# Editing an antibody against an Ada metal-binding domain protein

The target is an Ada DNA repair metal-binding domain-containing protein from Thermodesulfobacteriota.

Target sequence (residues unprefixed): MQPRRNYPTRYLGDANPNRKRHVHDLANEKPSCAIHAIEWAHNAVTFGTKEEAYAAGYTPCVFCMPYERGAD

Starting antibody Fv (heavy chain H: and light chain L:, each numbered sequentially): VH: QVQLVQSGAEVKKPGASVKVSCKASGYTFSDDYITWVRQAPGQGLEWMGWIEDDGSFTNYAQRLQGRVTMTTDTSTSTAYMELRSLRSDDTAVYYCARLPIVTRRRRGYYDAPWGQGTLVTVSS VL: DIQMTQSPSSLSASVGDRVTITCRASQSVGKDLNWYQQKPGKAPKLLISAASILRSGVPSRFSGSGSGTDFTLTISSLQPDDFATYYCQQYYGYPWTFGQGTKLEIK

All structures and outcomes here are a model's predictions, and none has been measured.

## L:G30E

L:Gly30, in CDR-L1, has no steady contact with the target. Would the antibody bind better or worse with glutamate there? Better, the model predicts. L:Glu30 lies against Lys30 and forms a salt bridge, likely adding attraction at a lysine already paired with L:Asp32. The edit joins the parent sequence.

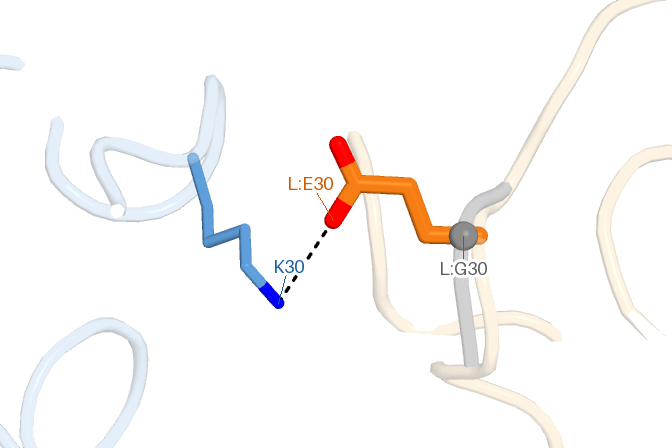
L:G30E beside Lys30, with the old side chain gray, the new one orange and target residues blue. In every panel, a dashed line is a polar contact in that particular model; only those that persist from model to model count as bonds in the text.

## L:Y92W

L:Tyr92, in CDR-L3, rests on Lys30 and Pro31 and hydrogen-bonds to Ser32 through its backbone. Would tryptophan hold the target more firmly? No, less firmly, by prediction. It keeps those contacts, but L:Glu30 loses Lys30, perhaps displaced by the larger ring.

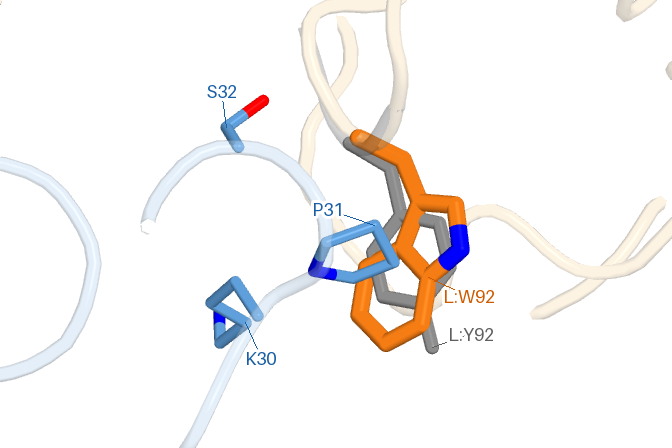
L:Y92W with Lys30, Pro31 and Ser32.

## L:G93L

L:Gly93 only grazes Pro31 and Ser32. Does leucine hurt binding? Yes, severely in the model, which can no longer place the antibody reliably. The loop may need glycine's small size or backbone freedom.

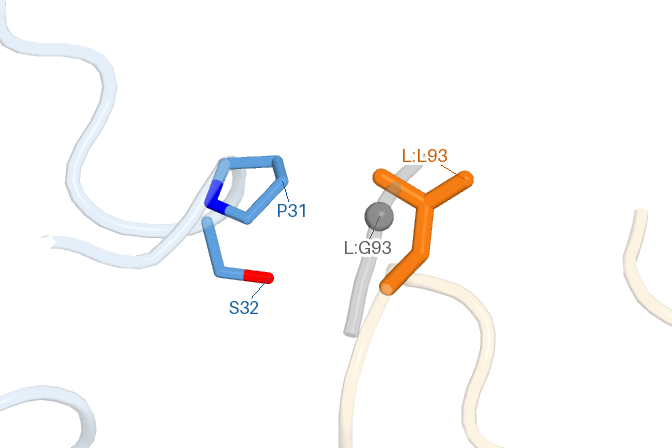
L:G93L near Pro31 and Ser32.

## L:W96F

L:Trp96 hydrogen-bonds to Ser32 and leans on Phe63. Is binding better or worse with phenylalanine? Neither: it should be similar. The new ring touches both residues without the hydrogen bond, suggesting that aromatic packing matters more here. The parent sequence keeps tryptophan.

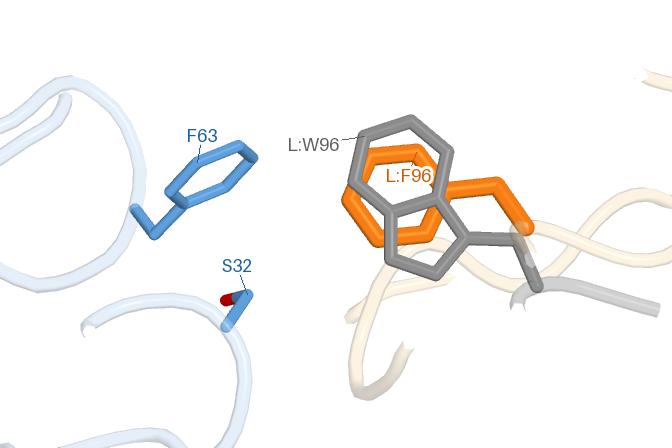
L:W96F with Ser32 and Phe63.

## H:Y33L and H:D54Y

H:Tyr33, in CDR-H1, contacts Val62, while H:Asp54, in CDR-H2, sits against Lys20. Would leucine and tyrosine, respectively, give a firmer hold? No, a far weaker one is predicted, with no dependable binding arrangement. Losing either the ring by Val62 or the negative charge by Lys20 could be responsible.

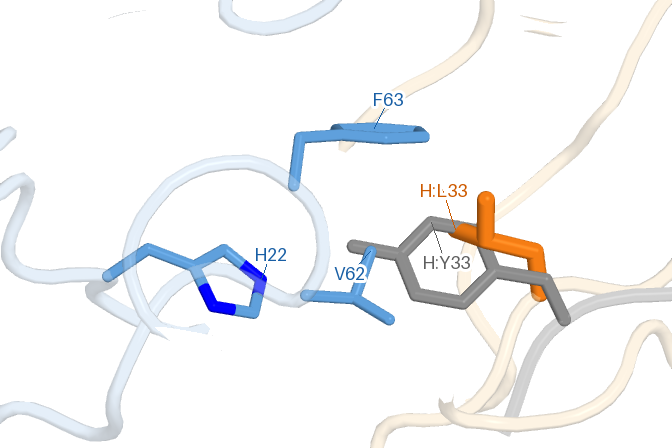
H:Y33L with His22, Val62 and Phe63.

## H:V102P and H:R104K

H:Val102 and H:Arg104, in CDR-H3, both touch Tyr67. Does changing them to proline and lysine hurt? No, it is expected to help. Both still meet Tyr67, and H:Phe57 gains contact with Lys20. Proline might steady the loop, but neither edit can be credited alone. Both enter the parent sequence.

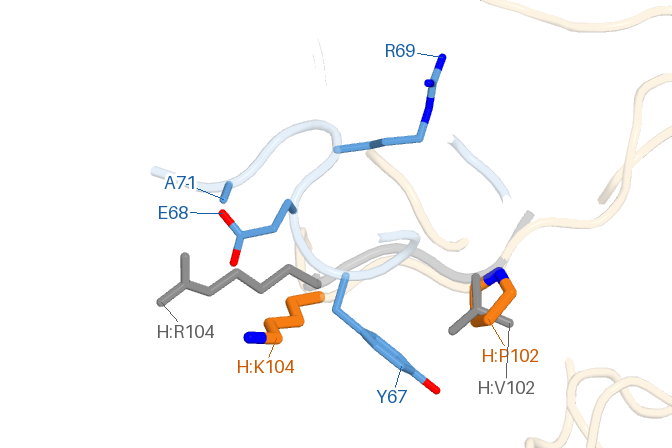
H:V102P and H:R104K near Tyr67, Glu68, Arg69 and Ala71.

## L:Y91G

L:Tyr91 hydrogen-bonds to Ser32 through its backbone. Would glycine bind better or worse? Far worse, the prediction says. That bond survives, yet the heavy chain loses contacts with Lys20 and a salt bridge to Asp72. The ring may support the surrounding loops.

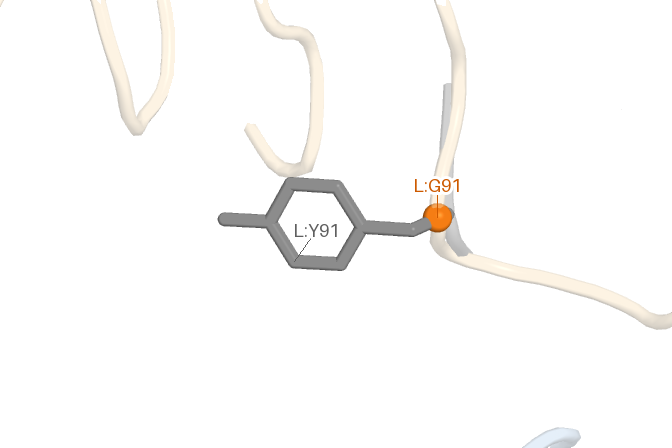
L:Y91G, with no target residue close enough to draw.

## H:D31N and L:Y92R

H:Asp31 forms salt bridges with Lys20 and Arg69, and L:Tyr92 lies along Lys30, Pro31 and Ser32. Would asparagine and arginine, respectively, tighten the grip? No, the modelled grip is much looser and the docking uncertain. Removing an acid near basic residues and adding a positive charge near Lys30 are both plausible causes.

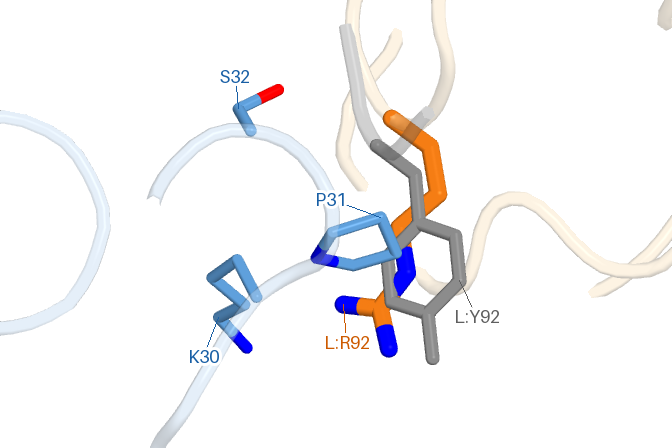
L:Y92R with Lys30, Pro31 and Ser32.

## H:D54Y and L:Y92D

H:Asp54 touches Lys20, and L:Tyr92 covers Lys30 and Pro31. Does tyrosine at the first and aspartate at the second hurt? Yes, predicted binding drops sharply, and no convincing complex emerges. Aspartate could complement Lys30 but gives up the ring's broad surface. H:D54Y also featured in an earlier poor pair, though it is never tested alone.

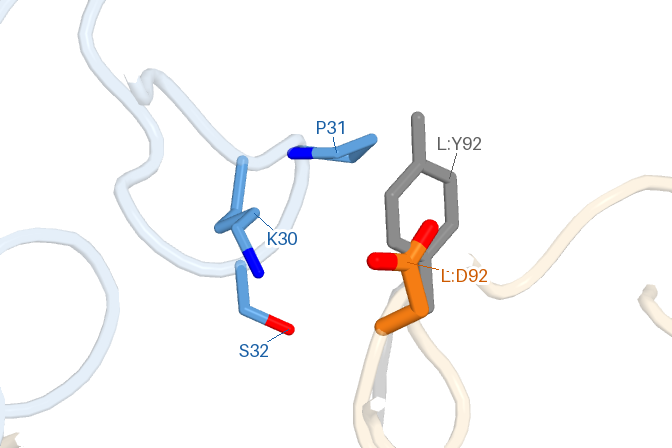
L:Y92D laid onto the parent sequence's pose, with Lys30, Pro31 and Ser32.

## L:W96N

L:Trp96 engages Ser32 and Phe63. Is asparagine better or worse? Much worse, apparently, as the model finds no trustworthy fit. Asparagine can donate hydrogen bonds but offers little nonpolar surface. Since phenylalanine is tolerated, a ring against Phe63 seems to be what counts.

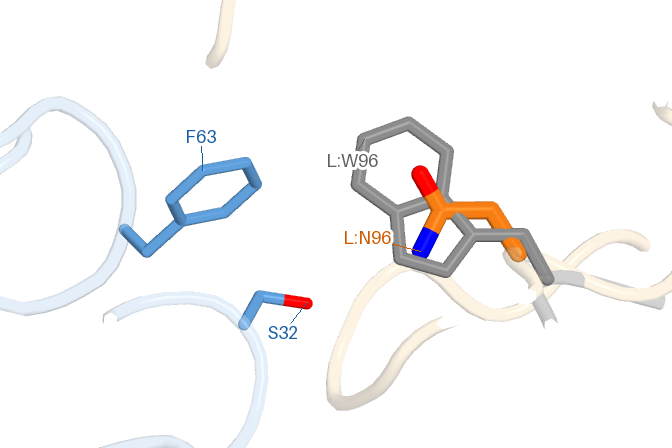
L:W96N with Ser32 and Phe63.

## L:Y91M

L:Tyr91 reaches Ser32 only through its backbone. Would methionine hold on more firmly? No, less firmly in the model, though the loss is smaller than with glycine. The backbone bond remains, while H:Phe57 leaves Lys20 and L:Glu30 lies less closely against Lys30. Methionine may replace only part of the ring's supporting bulk.

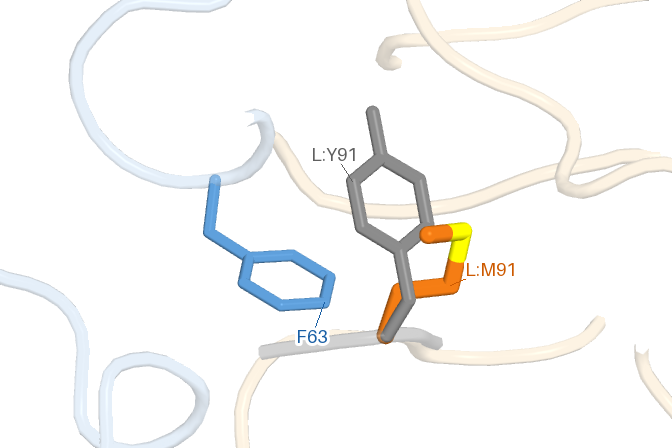
L:Y91M near Phe63.

## L:Y94P and L:W96F

L:Tyr94 touches Ser32 and hydrogen-bonds to its backbone, while L:Trp96 meets Ser32 and Phe63. Does pairing proline at 94 with phenylalanine at 96 hurt? No, computed binding is essentially unchanged. Proline touches Ser32 and phenylalanine touches Phe63, without the old hydrogen bonds. New CDR-H3 contacts with Phe63 and Arg69 may offset these losses and others at Lys20. Neither edit is kept.

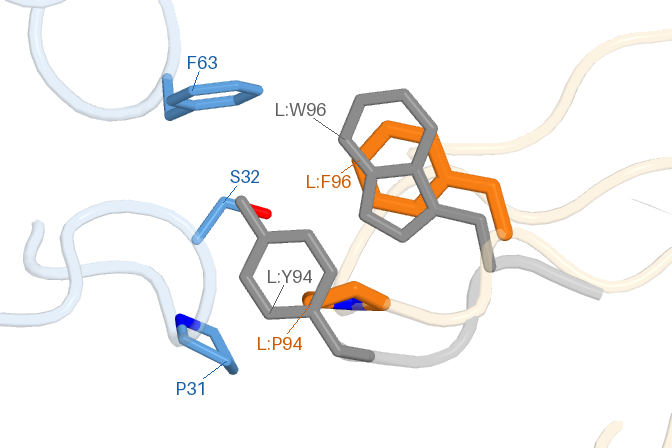
L:Y94P and L:W96F with Pro31, Ser32 and Phe63.

## L:Y94S

With L:Tyr94 still bonded to Ser32 in the parent sequence, would serine bind better or worse? Far worse, by prediction. Serine hardly reaches Ser32, and H:Asp31 and H:Glu52 lose their salt bridges to Lys20. Its hydroxyl probably sits too close to the backbone to stand in for tyrosine's.

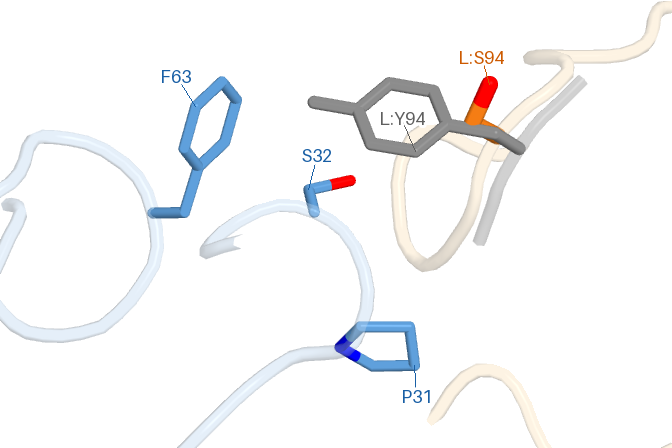
L:Y94S with Pro31, Ser32 and Phe63.

## L:Y94W

Would tryptophan grip more firmly than L:Tyr94, which lies against Ser32 and bonds to its backbone? No, it is expected to grip far less firmly. It keeps the hydrogen bond and adds contact with Phe63, while H:Phe57 loses Lys20 and His22. The contacts don't readily explain so large a drop.

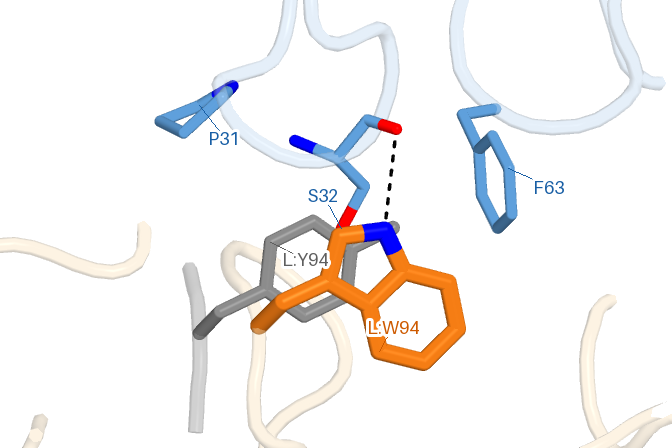
L:Y94W with Pro31, Ser32 and Phe63.

## L:Y94F

Phenylalanine lacks the hydroxyl that L:Tyr94 offers to Ser32. Does the swap hurt? Yes, badly, the model suggests. The ring touches Ser32 and Phe63, but its hydrogen bond is gone and CDR-H2 loses contacts with Lys20. That bond cannot be the whole story, given the tryptophan and proline variants.

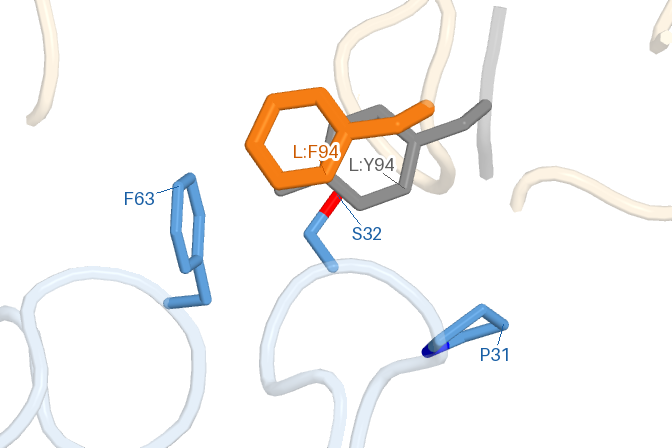
L:Y94F with Pro31, Ser32 and Phe63.

## L:Y94L

Is leucine better or worse than L:Tyr94 against Ser32? Much worse, as modelled. It touches Ser32 without hydrogen bonding, and H:Asp54 slips off Lys20. The position seems sensitive to exact shape, with proline tolerated, at least alongside L:Phe96, for reasons the contacts leave unclear.

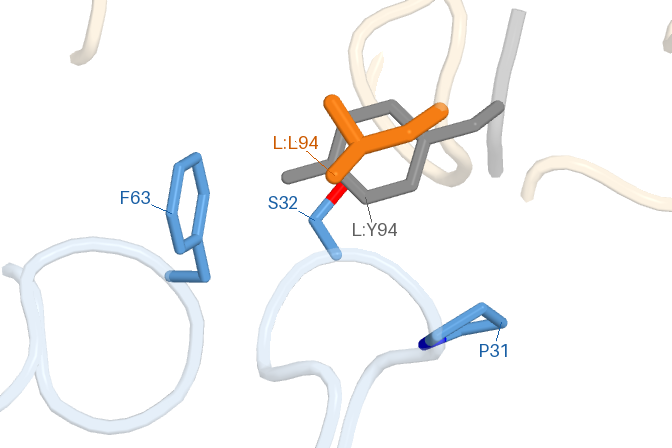
L:Y94L with Pro31, Ser32 and Phe63.

## L:I53W

L:Ile53, in CDR-L2, just brushes Tyr67. Would tryptophan give a firmer hold? No, a weaker one is predicted. It makes little more contact with Tyr67, while H:Arg105 loses its salt bridge to Asp72 and CDR-H2 loses contacts with Lys20. The added bulk may shift the antibody slightly.

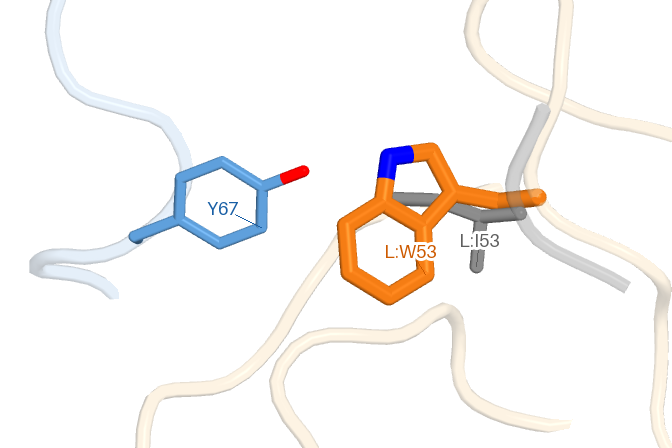
L:I53W near Tyr67.

## H:F57N

H:Phe57, in CDR-H2, lies against Arg19, Lys20 and His22. Does asparagine hurt binding? No, the model says it helps. H:Asn57 touches and hydrogen-bonds to Arg19, and the H:Ser30 backbone bonds to Lys20, although salt bridges from H:Asp31 to Arg69 and H:Glu52 to Lys20 disappear. A small amide likely suits this polar, basic patch better than a nonpolar ring. The edit is kept.

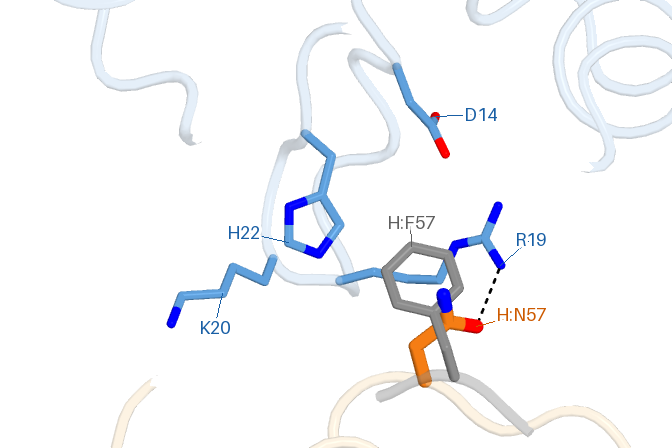
H:F57N with Asp14, Arg19, Lys20 and His22.

## What this target wants from a binder

The best design carries L:G30E, H:V102P, H:R104K and H:F57N. It is predicted to bind far better than the starting antibody, with moderate confidence in its interface.

Final sequence: VH: QVQLVQSGAEVKKPGASVKVSCKASGYTFSDDYITWVRQAPGQGLEWMGWIEDDGSNTNYAQRLQGRVTMTTDTSTSTAYMELRSLRSDDTAVYYCARLPIPTKRRRGYYDAPWGQGTLVTVSS VL: DIQMTQSPSSLSASVGDRVTITCRASQSVEKDLNWYQQKPGKAPKLLISAASILRSGVPSRFSGSGSGTDFTLTISSLQPDDFATYYCQQYYGYPWTFGQGTKLEIK

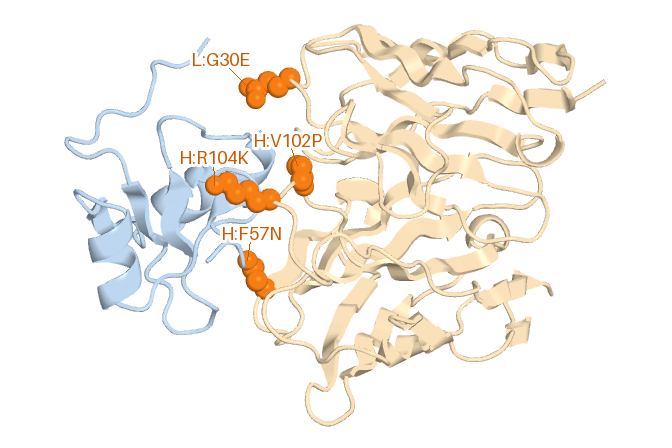
The final complex, with the target pale blue, the antibody pale orange and changed side chains as orange spheres.

The predictions favor acidic and polar partners for the target's basic residues: L:Glu30 and L:Asp32 at Lys30, H:Asp31 at Lys20, H:Asp32 at Arg69 and H:Asn57 at Arg19. Nearby, H:Glu52 hydrogen-bonds to His22.

The nonpolar patch takes hydrophobic side chains, with H:Tyr33, H:Leu99 and H:Ile101 on Val62, and H:Trp50 and an aromatic ring at L:96 on Phe63. H:Lys104 lies against Tyr67 and is favored together with H:Pro102.

Around Ser32, the predictions favor keeping L:Tyr91, L:Tyr92, L:Gly93 and L:Tyr94. They discourage extra bulk at L:53, L:92 and L:93, loss of the ring at L:91 or L:96, and even conservative swaps at L:94. Removing the acids at H:31 or H:54 also looks risky, though those edits come only in pairs with others.